# Fitting a minibinder to a tail assembly chaperone

How do you cover a greasy patch on a protein while also satisfying the charges and backbone groups around it? That is the problem posed by this site on a tail assembly chaperone from Faecalicoccus. Every structure and binding effect described here is computed, and none has been measured.

The target, possibly one domain of the full protein: MKAIELTINGEVYKLVAGFGFLREINSKAKVQLDDIKQEKKVGMTLYFASLIDGDVEALADVIDMLNKGQTPRLKRSDVEDYIVDDDTDIDALFKTVIDFLSQANVSKKAMETLRGTMDQSKANQ

The starting minibinder, 88 residues long: MSYEFTEERLRRWLEEITEEVLASLLPGPPKGFEEEFEEMRKYAGLSEDEYLEKLAEFANRLRKKYPVAEVIYVVFWLLLMYKEYKAQ

Co-folded model of the target and the binder:
């Protein structure tokens, strides 16, 4: 994954989706993961669904985790204050985070999608 | 605490789910759910409302056996399958 930048209160903060982020997001989903025998790395899926649902706590969690290890470091309280500020375009913030997380940063692969299912550009070929 | 898959929630997810999103979550479709995929594939010809109704019933049944995050991931792939079927 690449990095993106957010400007909060005139300061520019870096968001990076690296292995540290992946470990952190899975750790926060651990209560549900303790019941899973397979696929221990589903925390990203839970948070993605929550972001699509418009869950502002999930938004704050994800921004905080994406900035961990970066300089400057966002305080969690600054993220929360930004989210609730009436001047913040919250829909744009959700879209920015969702779009960043949806960037393909591993090889794109699906079992039947790549071989037996047409994408839109190839539906007539 | 019960987590419910509703048609309204699934409709929002359908709008946002793309191949790009799924590729960023985990490599490939969830393993061990091949029978579940085949069951739902039978409904890919239905209208969106009918498919989402079937998917909601299916997901809530599956949730009784599996943690919510794993069921969500299965549901995401079933939504993508539907989108690709309808795009043909």
């Amino acid at each position: 994954m690449k990095a993106i930048e957010l400007t909060i209160n005139g300061e520019v903060y870096k968001l990076v989706a690296g292995f540290g982020f992946l470990r952190e997001i899975n750790s926060k989903a651990k209560v549900q993961l303790d019941d899973i025998k397979q696929e221990k790395k589903v925390g990203m899926t839970l948070y993605f669904a929550s972001l699509i649902d418009g869950d502002v706590e999930a938004l704050a969690d994800v921004i905080d985790m994406l900035n961990k290890g970066q300089t400057p470091r966002l305080k969690r309280s600054d993220v929360e204050d930004y989210i609730v500020d009436d001047d913040t375009d919250i829909d744009a913030l959700f879209k920015t985070v969702i779009d960043f997380l949806s960037q393909a940063n591993v090889s794109k692969k699906a079992m039947e999608t790549l071989r037996g299912t047409m994408d839109q550009s190839k539906a007539n070929q | 605490m019960s987590y419910e898959f509703t048609e309204e929630r699934l409709r929002r997810w359908l709008e946002e789910i793309t191949e790009e999103v799924l590729a960023s979550l985990l490599p490939g479709p969830p393993k061990g759910f091949e029978e579940e995929f085949e069951e739902m594939r039978k409904y890919a010809g239905l209208s969106e409302d009918e498919y989402l109704e079937k998917l909601a019933e299916f997901a809530n049944r599956l949730r009784k056996k599996y943690p919510v995050a794993e069921v969500i991931y299965v549901v995401f792939w079933l939504l993508l399958m539907y989108k690709e079927y309808k795009a043909q």

The binder's helix 1 meets the target's I52 and D53, helix 2 meets F48 and S102, and helix 5 crosses T45 and A49. Each variant is made from the current lead, initially the starting design, and compared with it. Swaps always name binder residues.

## The helical face and its rim

Binder R9 forms a salt bridge with target D53, while E20 grazes target residues S102 to A104. Does a variant with R9W and E20R bind better or worse? Worse, the prediction says, and no reliable placement emerges. Tryptophan cannot replace the salt bridge, a plausible cost, though the charge reversal at 20 may also matter.

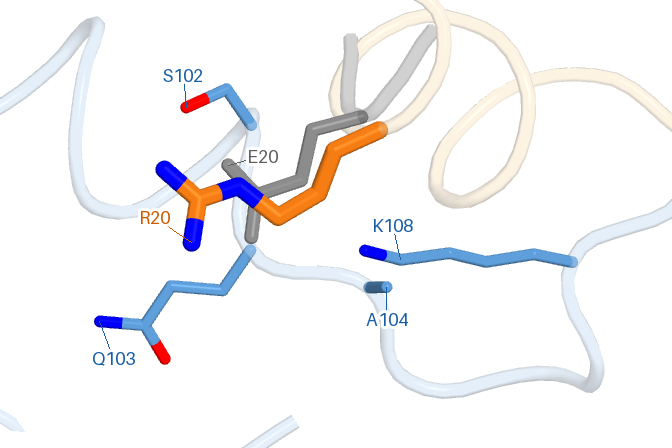
E20R, overlaid on the earlier pose near target S102, Q103, A104 and K108, with the old side chain gray, the new one orange and target residues blue. In every panel, a dashed line is a polar contact in that particular model; the text follows the consensus of the predictions, so the two can differ.

Binder S24 hydrogen-bonds to the backbone of target L101 and rests against S102, while F76 covers target T45 and A49. Is the S24Q and F76R variant stronger or weaker? Weaker in the model, with its position uncertain. Glutamine may be too long for serine's bond, and arginine brings charge to a largely nonpolar patch.

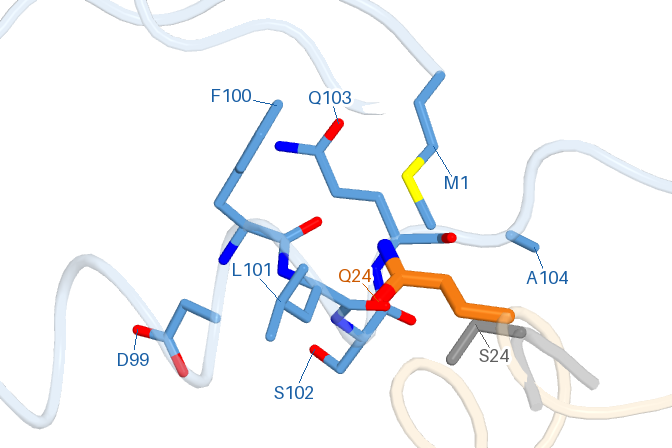
S24Q, overlaid on the earlier pose near target residues D99 to A104.

Binder K31 and E70 both brush target Q38, and E70 also brushes E39. Are K31R and E70N worth making? Not for binding, as no real change is expected. The binder repositions, with N70 against target V31 and L33 and R31 skimming I36 and Q38. These rim positions seem to tolerate such polar exchanges.

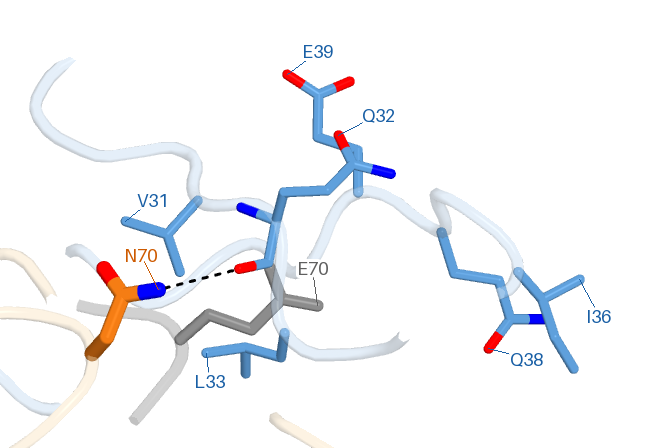
E70N, with target V31, L33, Q38 and E39.

Binder V21 sits against target F48 and S102, and Y73 against T45. Do V21A and Y73F tighten or loosen binding? Seemingly neither, in the model. A21 keeps valine's partners, while F73 only grazes T45. The binder moves and gains contacts with target A104, V106 and M111, which may offset the trimmed side chains.

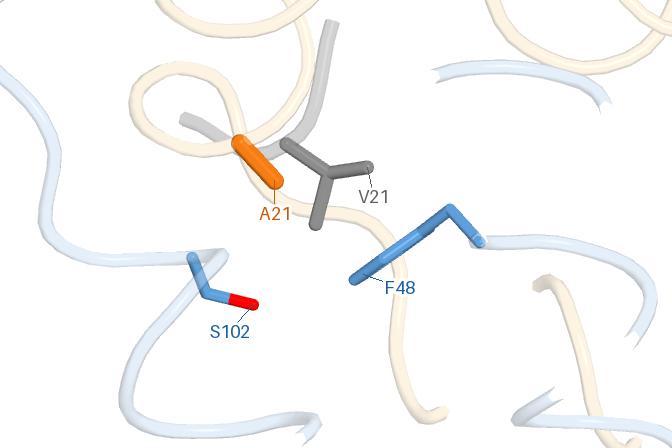
V21A, with target F48 and S102.

Binder E20 lies at the edge of the site near target S102, and I72 rests on target T45 and A49. What would you expect from E20W with I72W? Probably weaker binding: the prediction worsens and gives no dependable arrangement. Tryptophan may be too bulky at either position, especially where helix 5 meets small target side chains.

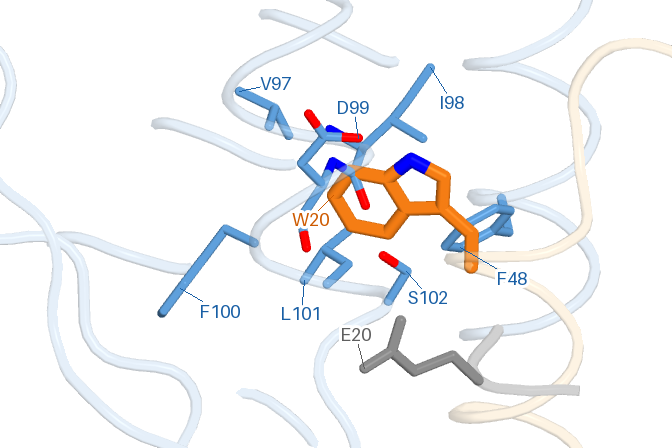
E20W, overlaid on the earlier pose near target F48 and residues V97 to S102.

## The loops and helix ends

Binder P29, in a loop, lightly touches target A110, and E84, late in helix 5, lightly touches M118. Is binding better or worse with P29A and E84I? Far better, by the prediction, and this variant becomes the current lead. Neither new residue holds a steady target contact. Instead the binder resettles, bringing R12 against target I52 and I17 against F48 and I52. The benefit looks indirect and cannot be assigned to one swap.

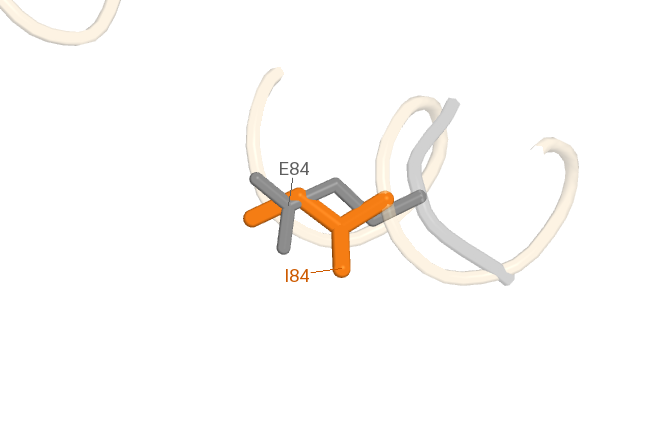
E84I, with the old binder overlaid on the new pose and no target residue close enough to draw.

Binder F33 has no lasting target contact, and E70 now skims target V42. Do F33Y and E70F make a stronger or weaker binder? A weaker one is predicted. Y33 stays uninvolved, F70 meets target V31 and L33, and binder E19 gains a salt bridge to target R115 as the binder moves. These added contacts do not explain the decline.

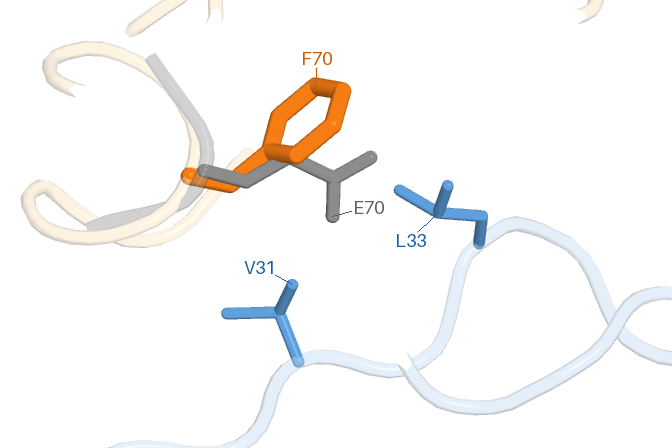
E70F, with target V31 and L33 and the old binder overlaid on the new pose.

Binder Y3 grazes target D53, and E16 leans on I52. Is Y3K with E16D worthwhile? Probably not, since binding is predicted to fall. K3 makes no steady contact, while D16 still reaches I52. Aspartate offers less carbon surface and favors a helix less than glutamate does, which may contribute.

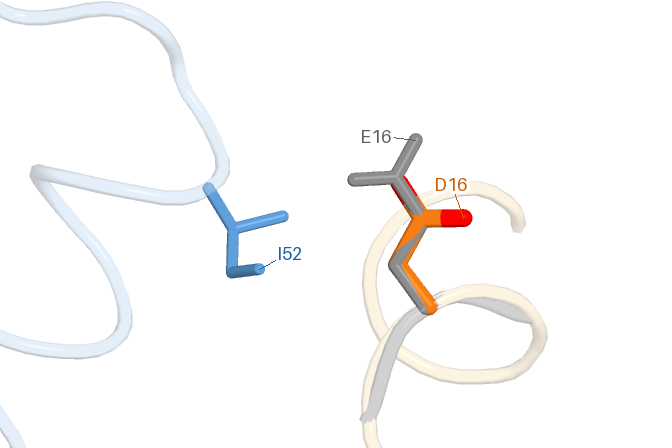
E16D, with target I52 and the old binder overlaid on the new pose.

In helix 5, binder A69 nestles against target L46, and F76 covers T45 and A49. Do A69E and F76Y tighten or loosen the grip? They loosen it greatly in the model, leaving no trustworthy placement. Both put polar groups against mostly nonpolar surface, where shedding water probably goes unrewarded.

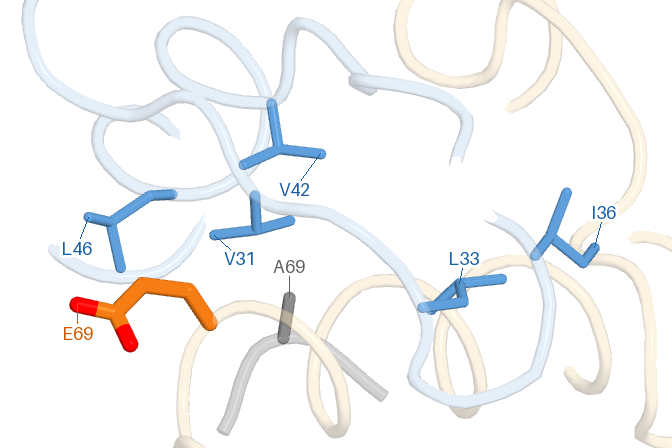
A69E, with target V31, L33, I36, V42 and L46.

What should E70P and F76W do, given binder E70's light touch on target V42 and F76's seat on T45 and A49? They are predicted to weaken binding sharply. P70 meets target V31 and L33, and W76 adds F48, but binder I72 loses target T45 and L46, and W13 loses its packing against D53. Proline may distort helix 5, or the larger ring may push its neighbors away.

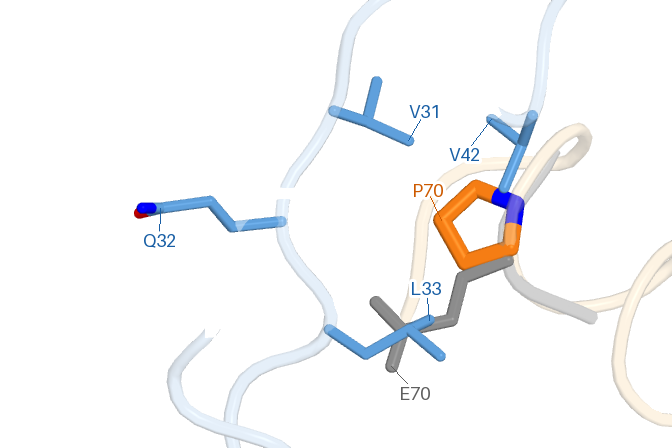
E70P, with target V31, Q32, L33 and V42 and the old binder overlaid on the new pose.

## Helices 1 and 2 and their neighbors

Binder W13 lies against target A49, I52 and D53 and hydrogen-bonds to D53, whereas E19 has no regular partner. Do W13Y and E19L bind better or worse? Better, as modelled, and both carry into the current lead. Y13 keeps tryptophan's partners and its bond to D53, and L19 reaches target L114. Binder S24 gains bonds to the target backbone at N105 and S107, and L25 gains T45, though I17 leaves F48. The leucine pairing plausibly helps by burying nonpolar surface, but the swaps are not tried separately.

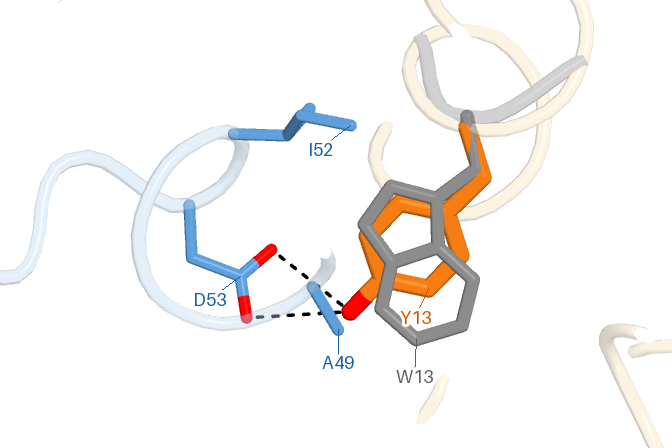
W13Y, with target A49, I52 and D53 and the old binder overlaid on the new pose.

Binder V21 touches target F48 and S102, and Y73 now rests on V42. Is V21T with Y73Q stronger or weaker? Weaker, the computation suggests. T21 keeps only F48. Q73 touches target V42 and T45 and bonds to the backbone of K41; binder I84 gains target T117, while P27 loses E39. The nonpolar swaps tried at 21 and 73 were tolerated, so added polarity may be the cost.

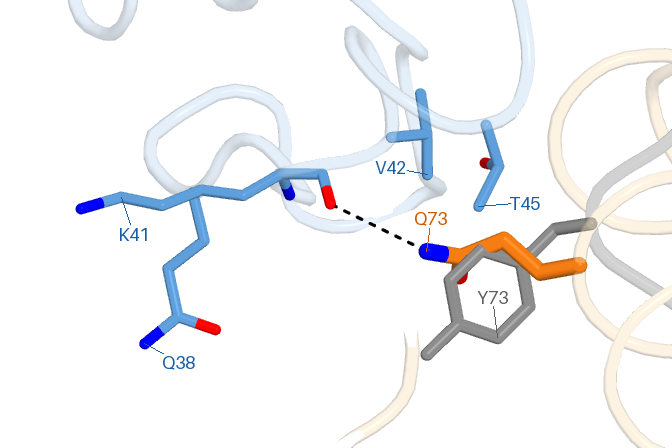
Y73Q, with target Q38, K41, V42 and T45.

Binder L25 fits among target M44, T45, F48 and N105, while binder A44, in helix 3, has no steady target contact. Are L25I and A44L worth having? Probably not, as a steep drop in binding is predicted. I25 keeps only M44 and T45, and L44 stays off the target. The binder slides, picking up target L33 and K122, but S24 loses its bonds to K41, N105 and S107. That loss may explain the drop, though either swap could have caused the movement.

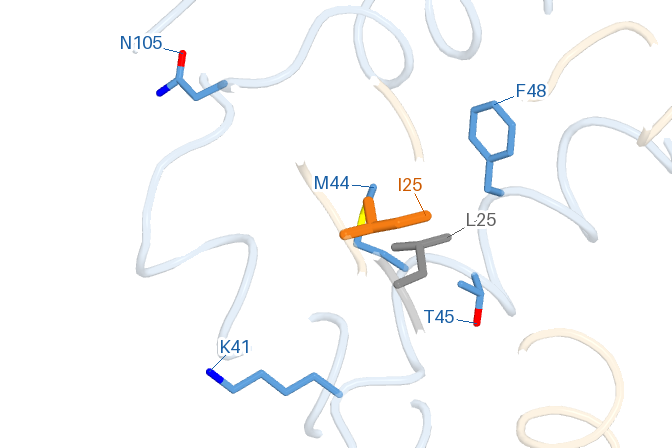
L25I, with target K41, M44, T45, F48 and N105.

Binder P27 rests against target E39, and Y73 against V42. With P27G and Y73E, is binding tightened or loosened? Much loosened, by the look of the model. G27 loses steady contact, and E73 lies against V42 and T45. Binder S24 loses target K41 and V106, and L25 loses N105. A floppier loop and a charge beside valine are both plausible causes.

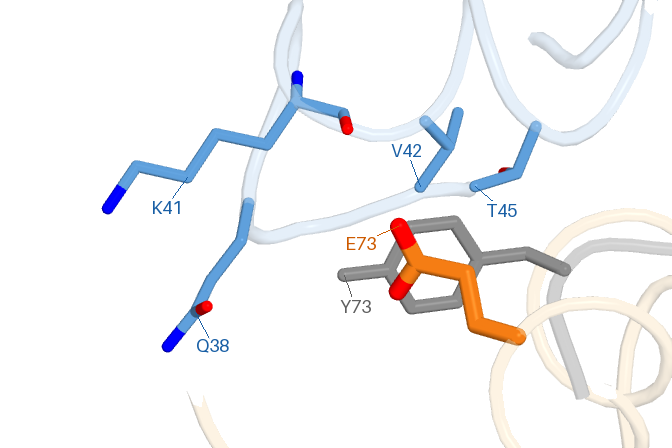
Y73E, with target Q38, K41, V42 and T45.

Binder R12 leans on target I52, and L19 on L114. What would you expect of R12D and L19I? Much weaker predicted binding, with no settled arrangement. Aspartate lacks arginine's long carbon stem and brings negative charge near target D53, while isoleucine's different branching may suit L114 less well.

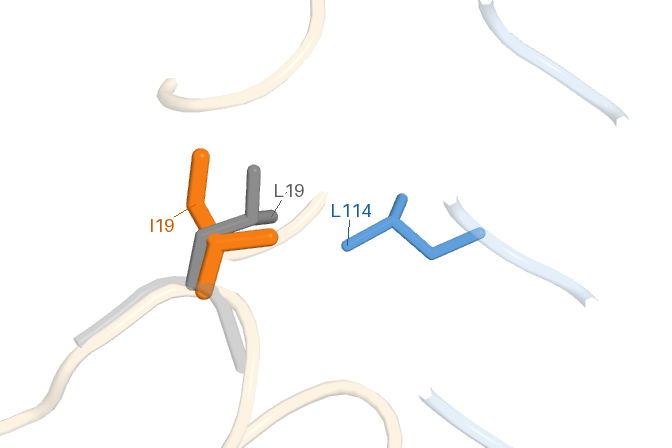
L19I, overlaid on the earlier pose beside target L114.

## Around the target's T45 and A49

Binder R9 pairs with target D53, and I72 contacts T45, L46 and A49. Is R9L with I72M better or worse? Far worse in the prediction, which cannot place the binder reliably. As with R9W, the salt bridge becomes impossible, and flexible methionine may also fit less snugly than isoleucine.

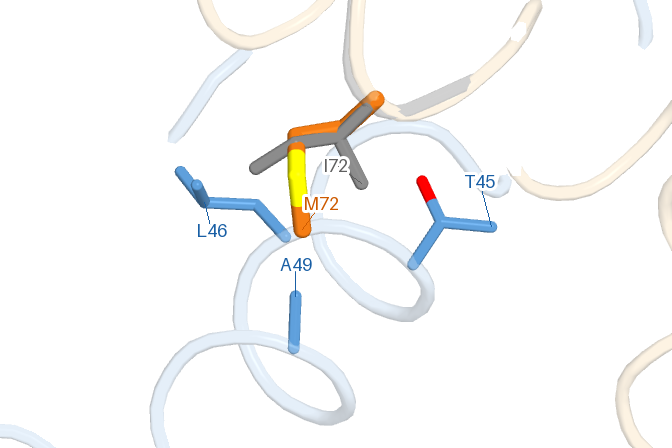
I72M, overlaid on the earlier pose with target T45, L46 and A49.

Binder S24 bonds to target K41 and to the backbone at N105 and S107, while F76 now touches T45, F48 and A49. Do S24N and F76I give a stronger or weaker binder? A much weaker one is expected, and its placement is unresolved. Asparagine may crowd serine's niche, and isoleucine lacks phenylalanine's broad face.

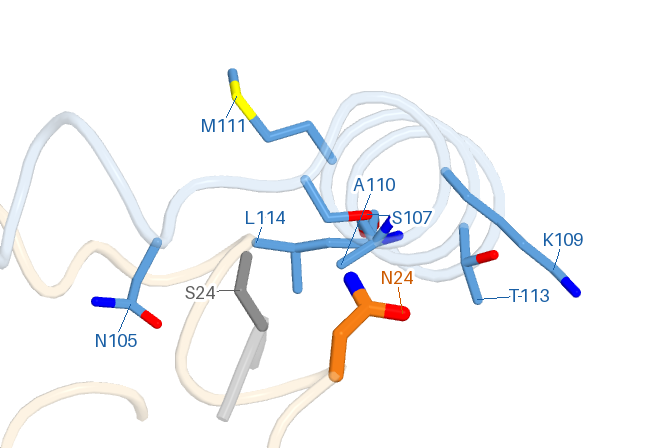
S24N, overlaid on the earlier pose near target N105, S107, A110 and M111.

Is it worth making P27A, where proline touches target E39, together with I72E, where isoleucine meets T45, L46 and A49? Probably not: predicted binding falls heavily, and no credible docking emerges. Burying glutamate against that surface is a likely penalty, and the loop also loses proline's stiffness.

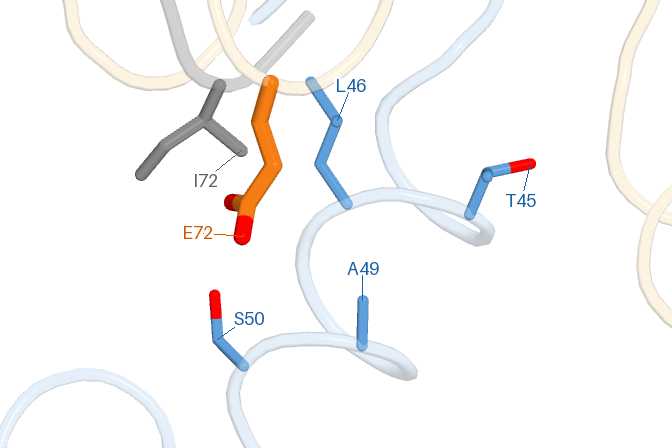
I72E, with target T45, L46, A49 and S50.

Binder L25 still sits among target M44, T45, F48 and N105, and V68 has no steady target partner. Does L25I with V68K tighten or loosen binding? It tightens it in the model, and this variant becomes the current lead. I25 keeps all of leucine's partners, while K68 makes no lasting contact. The binder shifts so that P27 trades target E39 for K40 and V42, and Y73 gains V31; S24 gives up K41, and I72 gives up T45. Since L25I also appeared in a much poorer variant, its companion swap evidently matters, though the contacts do not show why.

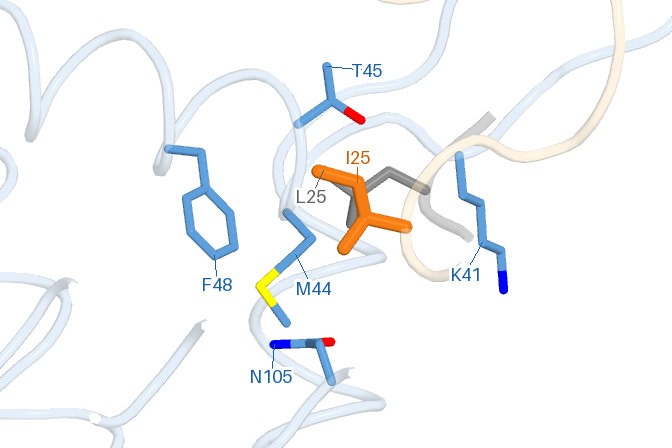
L25I, with target K41, M44, T45, F48 and N105.

## What this target wants

The best design overall carries W13Y, E19L, L25I, P29A, V68K and E84I. It is predicted to bind far better than the start, with a confidently modelled interface.

Its sequence: MSYEFTEERLRRYLEEITLEVLASILPGAPKGFEEEFEEMRKYAGLSEDEYLEKLAEFANRLRKKYPKAEVIYVVFWLLLMYKIYKAQ

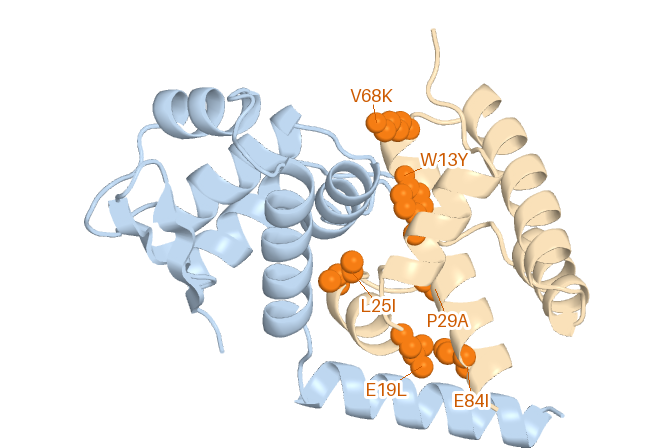
The final complex, with the target pale blue, the binder pale orange and the side chains that differ from the start as orange spheres.

Because the swaps come in pairs, preferences at single positions remain inferences. The predictions favor a nonpolar center over target residues M44 to A49: a small nonpolar side chain at binder position 21, leucine or isoleucine at 25, alanine at 69, isoleucine at 72 and phenylalanine at 76. An aromatic ring at 73 and proline at 27 cover target V42, while binder L19 and I84 extend the greasy contact to target L114 and M118.

For polar anchors, they favor binder R9 paired with target D53, a hydrogen-bonding ring at 13, and a small serine at 24 facing the backbone of target N105 and S107. The long side chains of binder R12 and E16, beside target I52, also seem worth keeping.

They argue against charge at binder positions 69, 72, 73 and 76, extra bulk at 24, 72 and 76, proline within helix 5, and giving up the salt bridge to target D53. Extra contacts alone do not ensure better predicted binding, and swaps with no steady target contact can change how the whole binder sits.